Scientist: What surface does the binder cover on the target, toxin ParE1/3/4 from Polymorphobacter multimanifer?

Colleague: Mainly two helices, where alanines and leucines lie among polar side chains, plus an arginine on a strand. Every structure and binding outcome here is computed, not measured.

Scientist: The target sequence is MKPVVRSQLATADARSALAYYANEVGTDIAQRFLASLAACYAAIAEAPGIGSAHIGYDLGIPGLRARRIPSFPFLAFYMEQDDQIVIWRLLHEKRDFASWLAEGG

The starting minibinder, our first incumbent, is SMSNLSPEEERAVRLERLEYLLDLIASDPTSDEGAEEDRVIRRLTVQVFRQLRDAGVDVSPYAARFRELEAEYRAKQRQ

Each variant is made from the incumbent, the best design so far. Is Glu37→Trp a better binder?

Colleague: No, it is predicted to be far poorer. Glu37, on the binder's second helix, lies against target Arg15, Ser16 and Ala19 and hydrogen-bonds to Ser16. Tryptophan leaves no reliable pose, perhaps because a bulky, uncharged ring suits this spot badly.

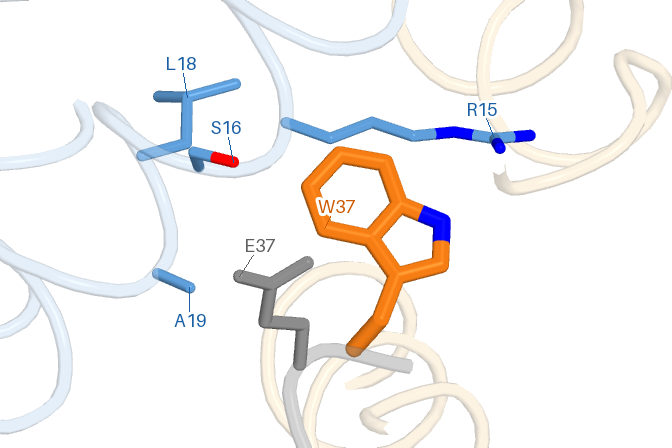
Glu37→Trp beside target Arg15, Ser16, Leu18 and Ala19, with the old side chain gray, the new one orange and target residues blue. In every panel, a dashed line is a polar contact in that particular model; the text follows the consensus of the predictions, so the two can differ.

Scientist: What is the expected outcome of Glu37→Tyr?

Colleague: Probably greatly diminished binding, again without a dependable pose. Tyrosine can hydrogen-bond, but presumably cannot replace a negative charge beside target Arg15.

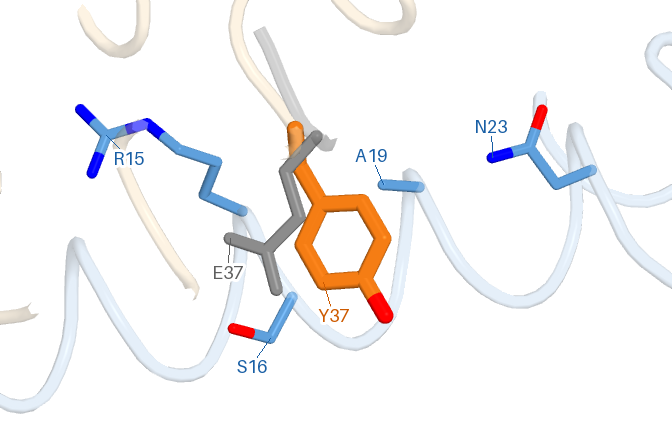
Glu37→Tyr near target Arg15, Ser16, Ala19 and Asn23.

Scientist: Is Leu44→His a stronger binder than the incumbent?

Colleague: No, weaker in the prediction. Leu44, further along the second helix, rests on target Ala30 and Gln31. With histidine the pose is uncertain; a polar ring may fit this nonpolar contact poorly.

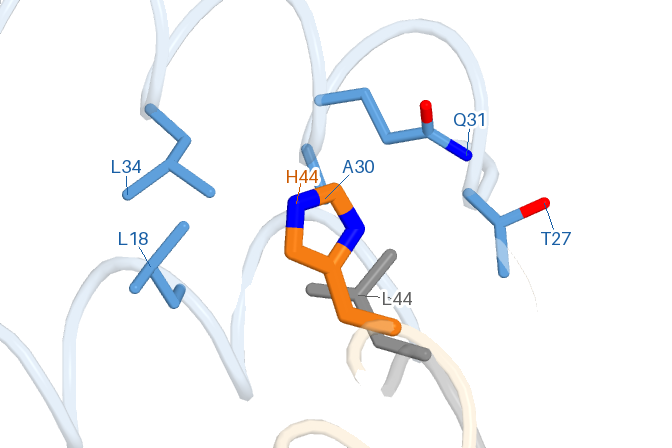
Leu44→His, overlaid on the incumbent's pose, near target Leu18, Thr27, Ala30, Gln31 and Leu34.

Scientist: Does Glu37→Ala reduce affinity?

Colleague: Yes, predicted affinity falls, though less than with the aromatics. Alanine only grazes target Arg15 and Ala19 and cannot hydrogen-bond to Ser16, while binder Ile41 shifts from target Leu18 to Arg15. Since a small residue also suffers, bulk seems only part of the problem.

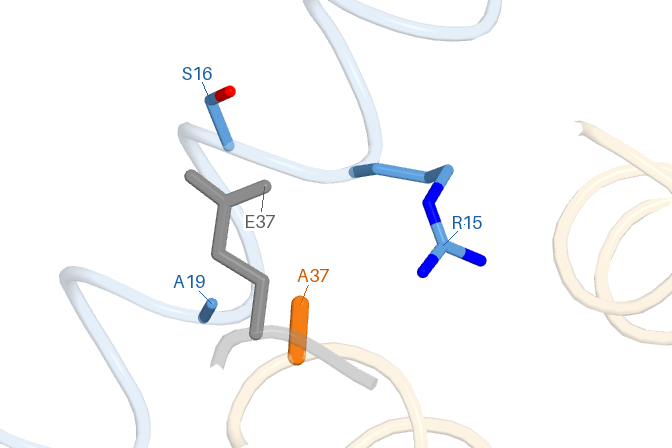
Glu37→Ala beside target Arg15, Ser16 and Ala19.

Scientist: Would Ser27→Glu bind better or worse?

Colleague: Neither; it is modelled as about the same. Ser27, in the loop between the binder's first two helices, hydrogen-bonds to target Arg15 through side chain and backbone. Glutamate keeps the backbone bond and reaches target Thr11, but binder Leu24 and Asp28 each lose an Arg15 contact. The changes may cancel, and Ser27 stays.

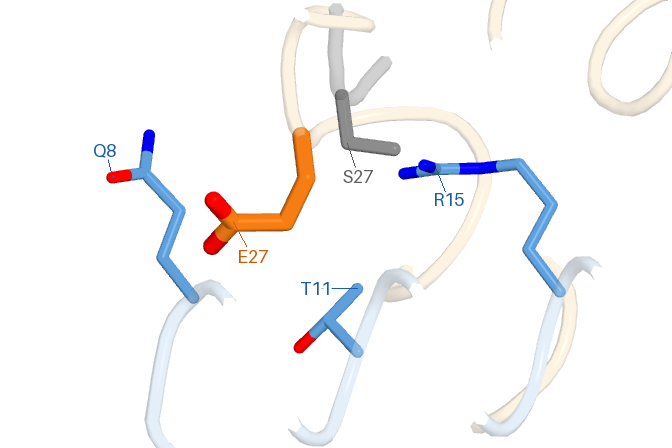
Ser27→Glu near target Gln8, Thr11 and Arg15.

Scientist: Is Asp28→Tyr an improvement on the incumbent?

Colleague: No, they are predicted to be on par. This loop aspartate has a backbone hydrogen bond to target Arg15, whereas tyrosine makes no lasting contact. That bond appears dispensable.

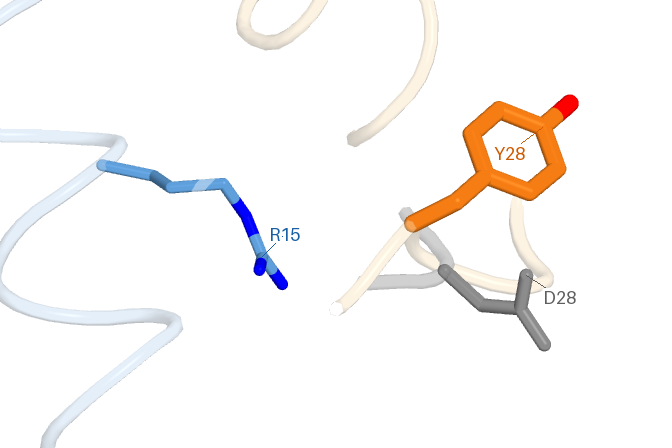
Asp28→Tyr beside target Arg15.

Scientist: What should we expect from Glu37→Leu + Ile41→Val?

Colleague: Probably much diminished binding, with no trustworthy pose. The pair removes the acid beside target Arg15 and shortens the second-helix residue touching target Leu18. Either could contribute.

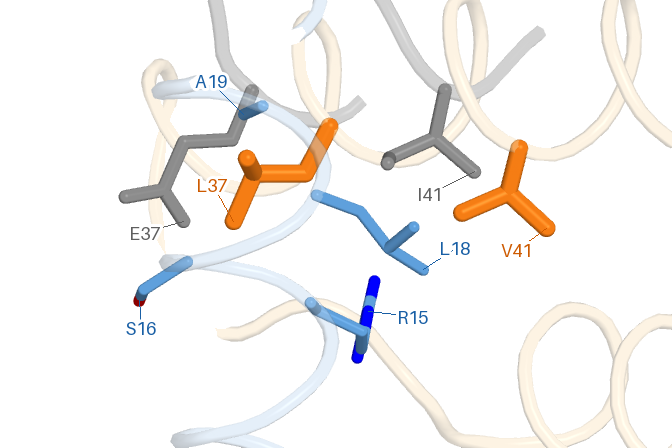
Glu37→Leu + Ile41→Val near target Arg15, Ser16, Leu18 and Ala19.

Scientist: Does Leu21→Ile make a stronger binder?

Colleague: No, an equivalent one by prediction. Both isomers sit against target Leu34 from the binder's first helix, so the hydrophobic contact survives. Contacts around target Arg15 and Gln31 shuffle without net benefit, and Leu21 stays.

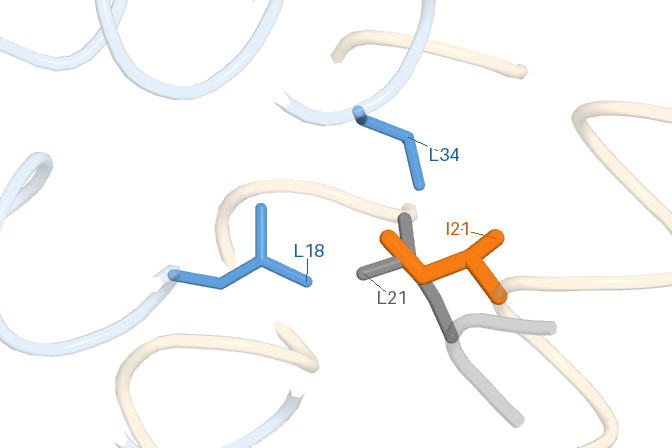
Leu21→Ile beside target Leu18 and Leu34.

Scientist: Does Pro29→Ile lower affinity?

Colleague: Yes, computed affinity drops, and the pose becomes uncertain. This loop proline only brushes target Arg15, so its contacts don't explain the loss.

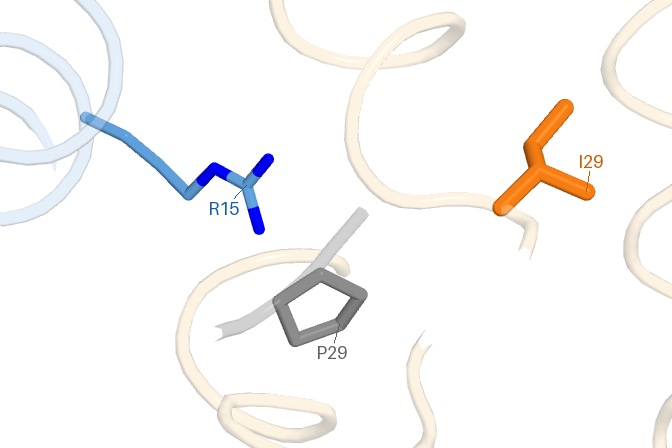
Pro29→Ile, overlaid on the incumbent's pose, near target Arg15.

Scientist: Would Leu21→Phe + Asp38→Lys bind better or worse?

Colleague: Far worse, the prediction says, with no settled pose. Asp38, on the second helix, forms a salt bridge with target Arg15, which lysine would be expected to repel. Phenylalanine might also crowd target Leu34; the two effects can't be separated.

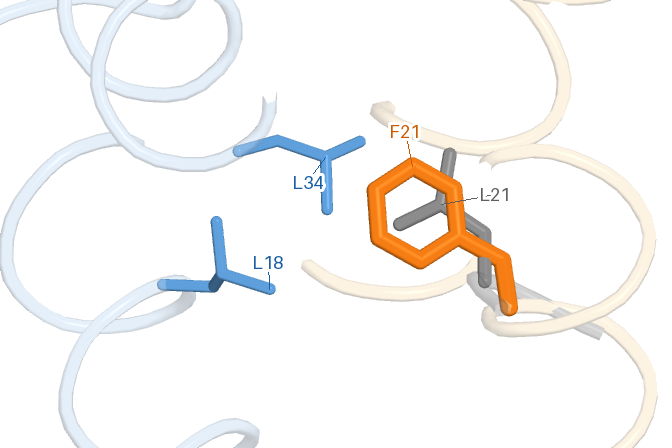
Leu21→Phe, overlaid on the incumbent's pose, near target Leu18 and Leu34.

Scientist: Is Pro29→Glu + Val40→Tyr the better binder?

Colleague: No, it is modelled as level with the incumbent, which stays. Tyrosine keeps the second-helix valine's contacts with target Ala19 and Asn23 and adds a hydrogen bond to Asn23. Glutamate finds no steady partner, and binder Asp28 loses its bond to target Arg15. Proline is apparently not essential in this pairing.

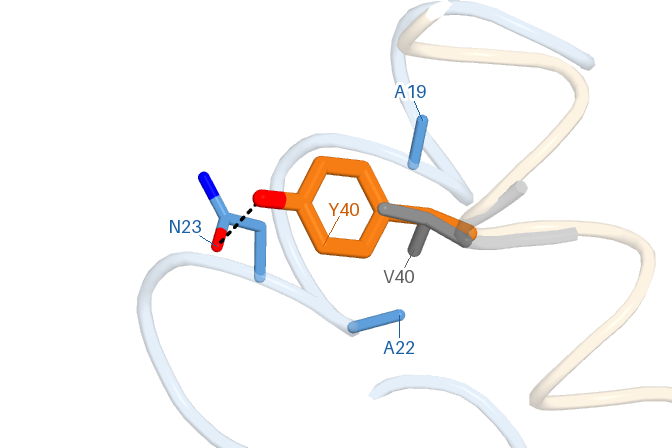
Val40→Tyr beside target Ala19, Ala22 and Asn23.

Scientist: What is the likely result of Tyr20→Gln + Leu44→Ala?

Colleague: Probably sharply diminished binding. Tyr20, on the first helix, lies across target Arg6, Leu34 and Leu37, while Leu44 covers target Ala30 and Gln31. No reliable pose emerges, plausibly because both helices lose nonpolar surface at once.

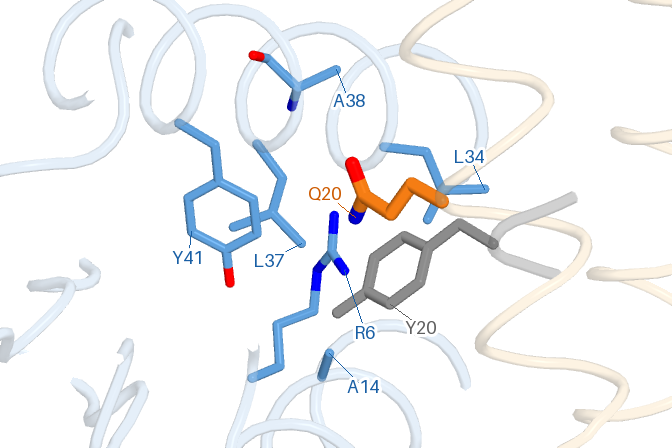
Tyr20→Gln among target Arg6, Ala14, Leu34, Leu37, Ala38 and Tyr41.

Scientist: Is Glu37→Pro stronger than the incumbent?

Colleague: No, it is predicted to be weaker, and its placement is uncertain. Proline removes the acid beside target Arg15 and Ser16, and may disturb the helix too.

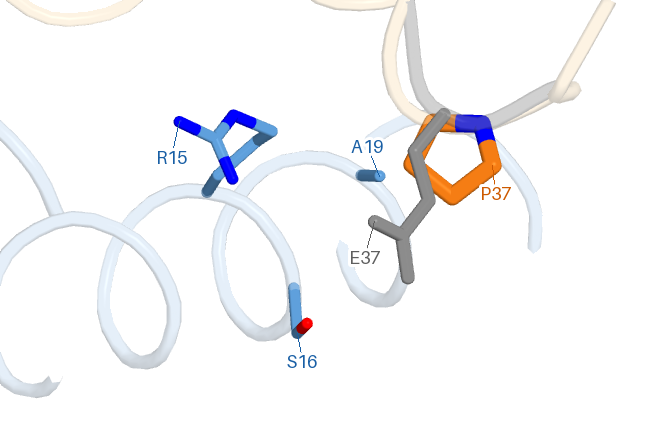
Glu37→Pro near target Arg15, Ser16 and Ala19.

Scientist: Does Tyr20→Phe + Arg42→Lys reduce affinity?

Colleague: No, it raises predicted affinity, and this variant becomes the incumbent. Phenylalanine keeps target Arg6, Leu34 and Leu37 and adds Tyr41. Binder Gly34 gains a backbone bond to target Arg15, and Glu37 lets go of target Ser16 but holds Arg15 by a salt bridge. Position 42, on the second helix, has no steady target contact either way. Dropping the hydroxyl may suit this mostly hydrophobic patch, though neither substitution is tested alone.

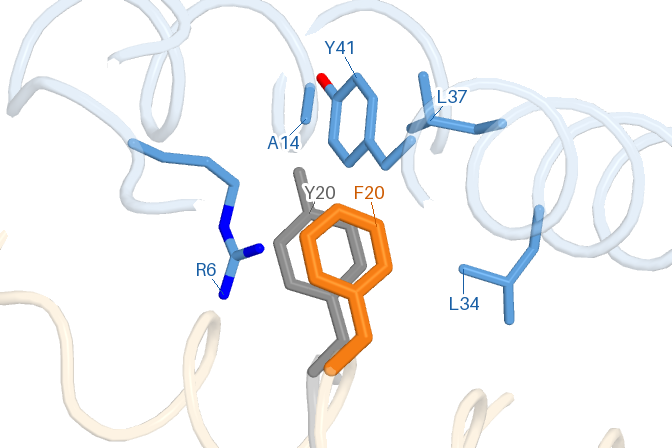
Tyr20→Phe among target Arg6, Ala14, Leu34, Leu37 and Tyr41.

Scientist: Would Phe20→Arg + Glu36→Asp bind better or worse than this new incumbent?

Colleague: Worse, as modelled. Arginine gives up the ring's packing and merely skims target Leu34. On the second helix, the shorter aspartate loses Glu36's hydrogen bond to target Asn23. Two salt bridges also go, binder Asp23 to target Arg6 and binder Glu37 to target Arg15, so the cost may be shared.

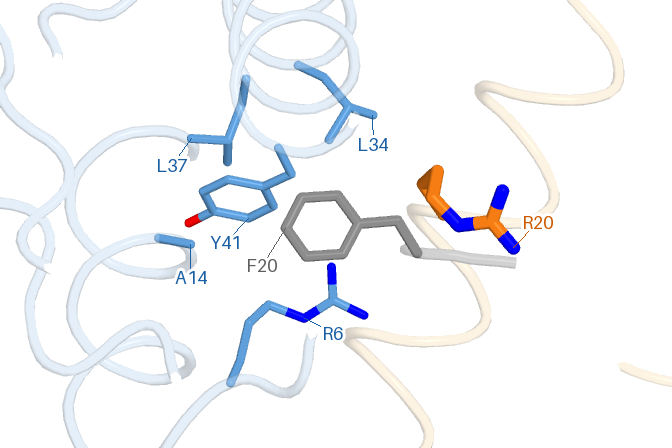
Phe20→Arg near target Arg6, Ala14, Leu34, Leu37 and Tyr41.

Scientist: Is Glu37→Leu + Gln47→Met a better binder?

Colleague: No, a far poorer one in the prediction. Leucine touches target Arg15, Leu18 and Ala19 but forfeits the salt bridge. Methionine, late in the second helix, loses glutamine's hydrogen bond to target Gln31. The binder shifts, bringing its Glu9 near the like-charged target Glu46. The added nonpolar contact seems not to repay the polar losses.

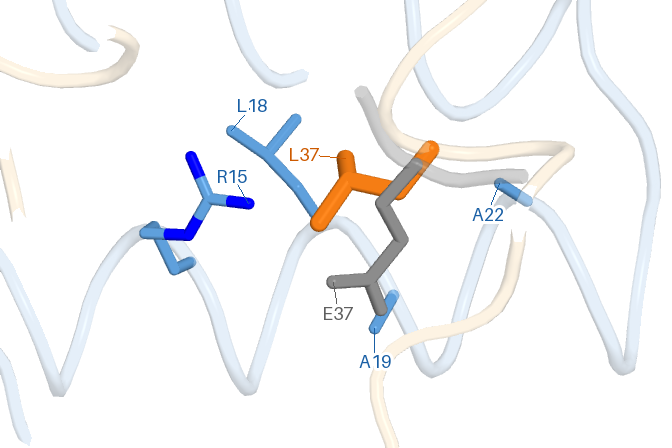
Glu37→Leu, with the old binder overlaid on the new pose, near target Arg15, Leu18, Ala19 and Ala22.

Scientist: What is the expected outcome of Arg17→Val?

Colleague: Probably greatly improved binding, so it becomes the incumbent. Both residues meet target Leu34 and Ala35 from the first helix, but compact, uncharged valine plausibly suits that nonpolar surface better. Binder Val48 and Gln51 regain contact with target Gln31 as Leu44 loses it, and binder Ile41 moves from target Leu18 to Arg15.

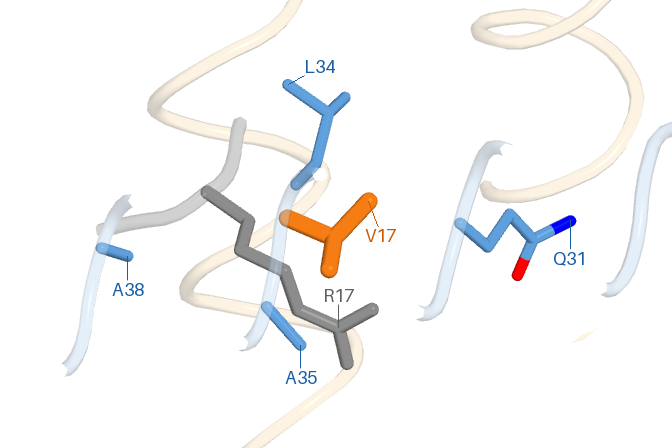
Arg17→Val beside target Gln31, Leu34, Ala35 and Ala38.

Scientist: Is Arg78→Ala stronger than that?

Colleague: No, equivalent by prediction, so Arg78 stays. It sits on the binder's third helix, where neither side chain keeps contact with the target.

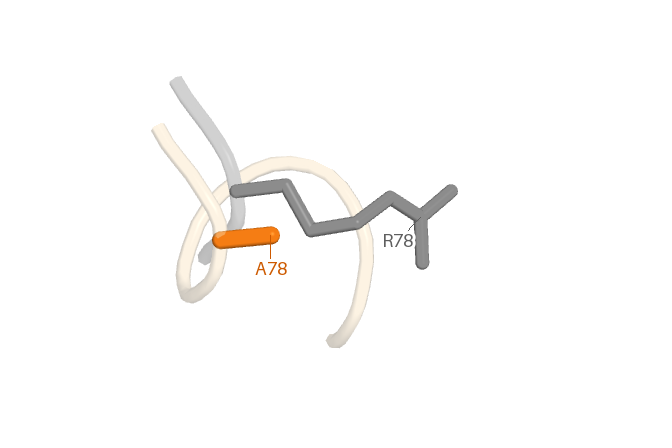
Arg78→Ala, with no target residue close enough to draw.

Scientist: Which design is best overall?

Colleague: The one carrying Arg17→Val + Tyr20→Phe + Arg42→Lys. It is predicted to bind far better than the start, with a confidently modelled interface. Its sequence is SMSNLSPEEERAVRLEVLEFLLDLIASDPTSDEGAEEDRVIKRLTVQVFRQLRDAGVDVSPYAARFRELEAEYRAKQRQ

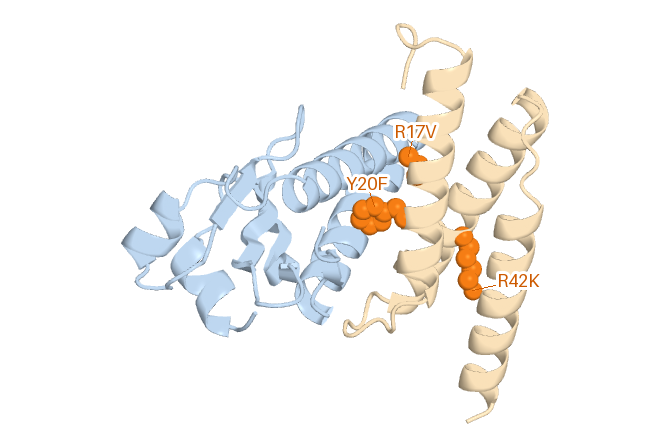
The final complex, with the target pale blue, the binder pale orange and side chains differing from the start as orange spheres.

Scientist: So what does this target want from a binder?

Colleague: The predictions favor nonpolar cover around target Leu34: a compact side chain at binder position 17, which gives the clearest gain, phenylalanine at 20, and leucine or isoleucine at 21. On the second helix they favor leucine at 44, against target Leu18, Thr27 and Ala30.

Around that patch they favor matched polar partners. Binder Glu37 and Asp38 pair with target Arg15, binder Asp23 with target Arg6, and binder Gln47 and Gln51 hydrogen-bond to target Gln31. Of these, only Glu37 is tested alone, and every replacement lowers predicted binding.

Avoid removing that acid, or putting arginine at 17, histidine at 44 or isoleucine at 29. Lysine at 38 and glutamine or arginine at 20 also look unfavorable, though only in paired substitutions. The changes tried at 27, 28 and 78 make little predicted difference.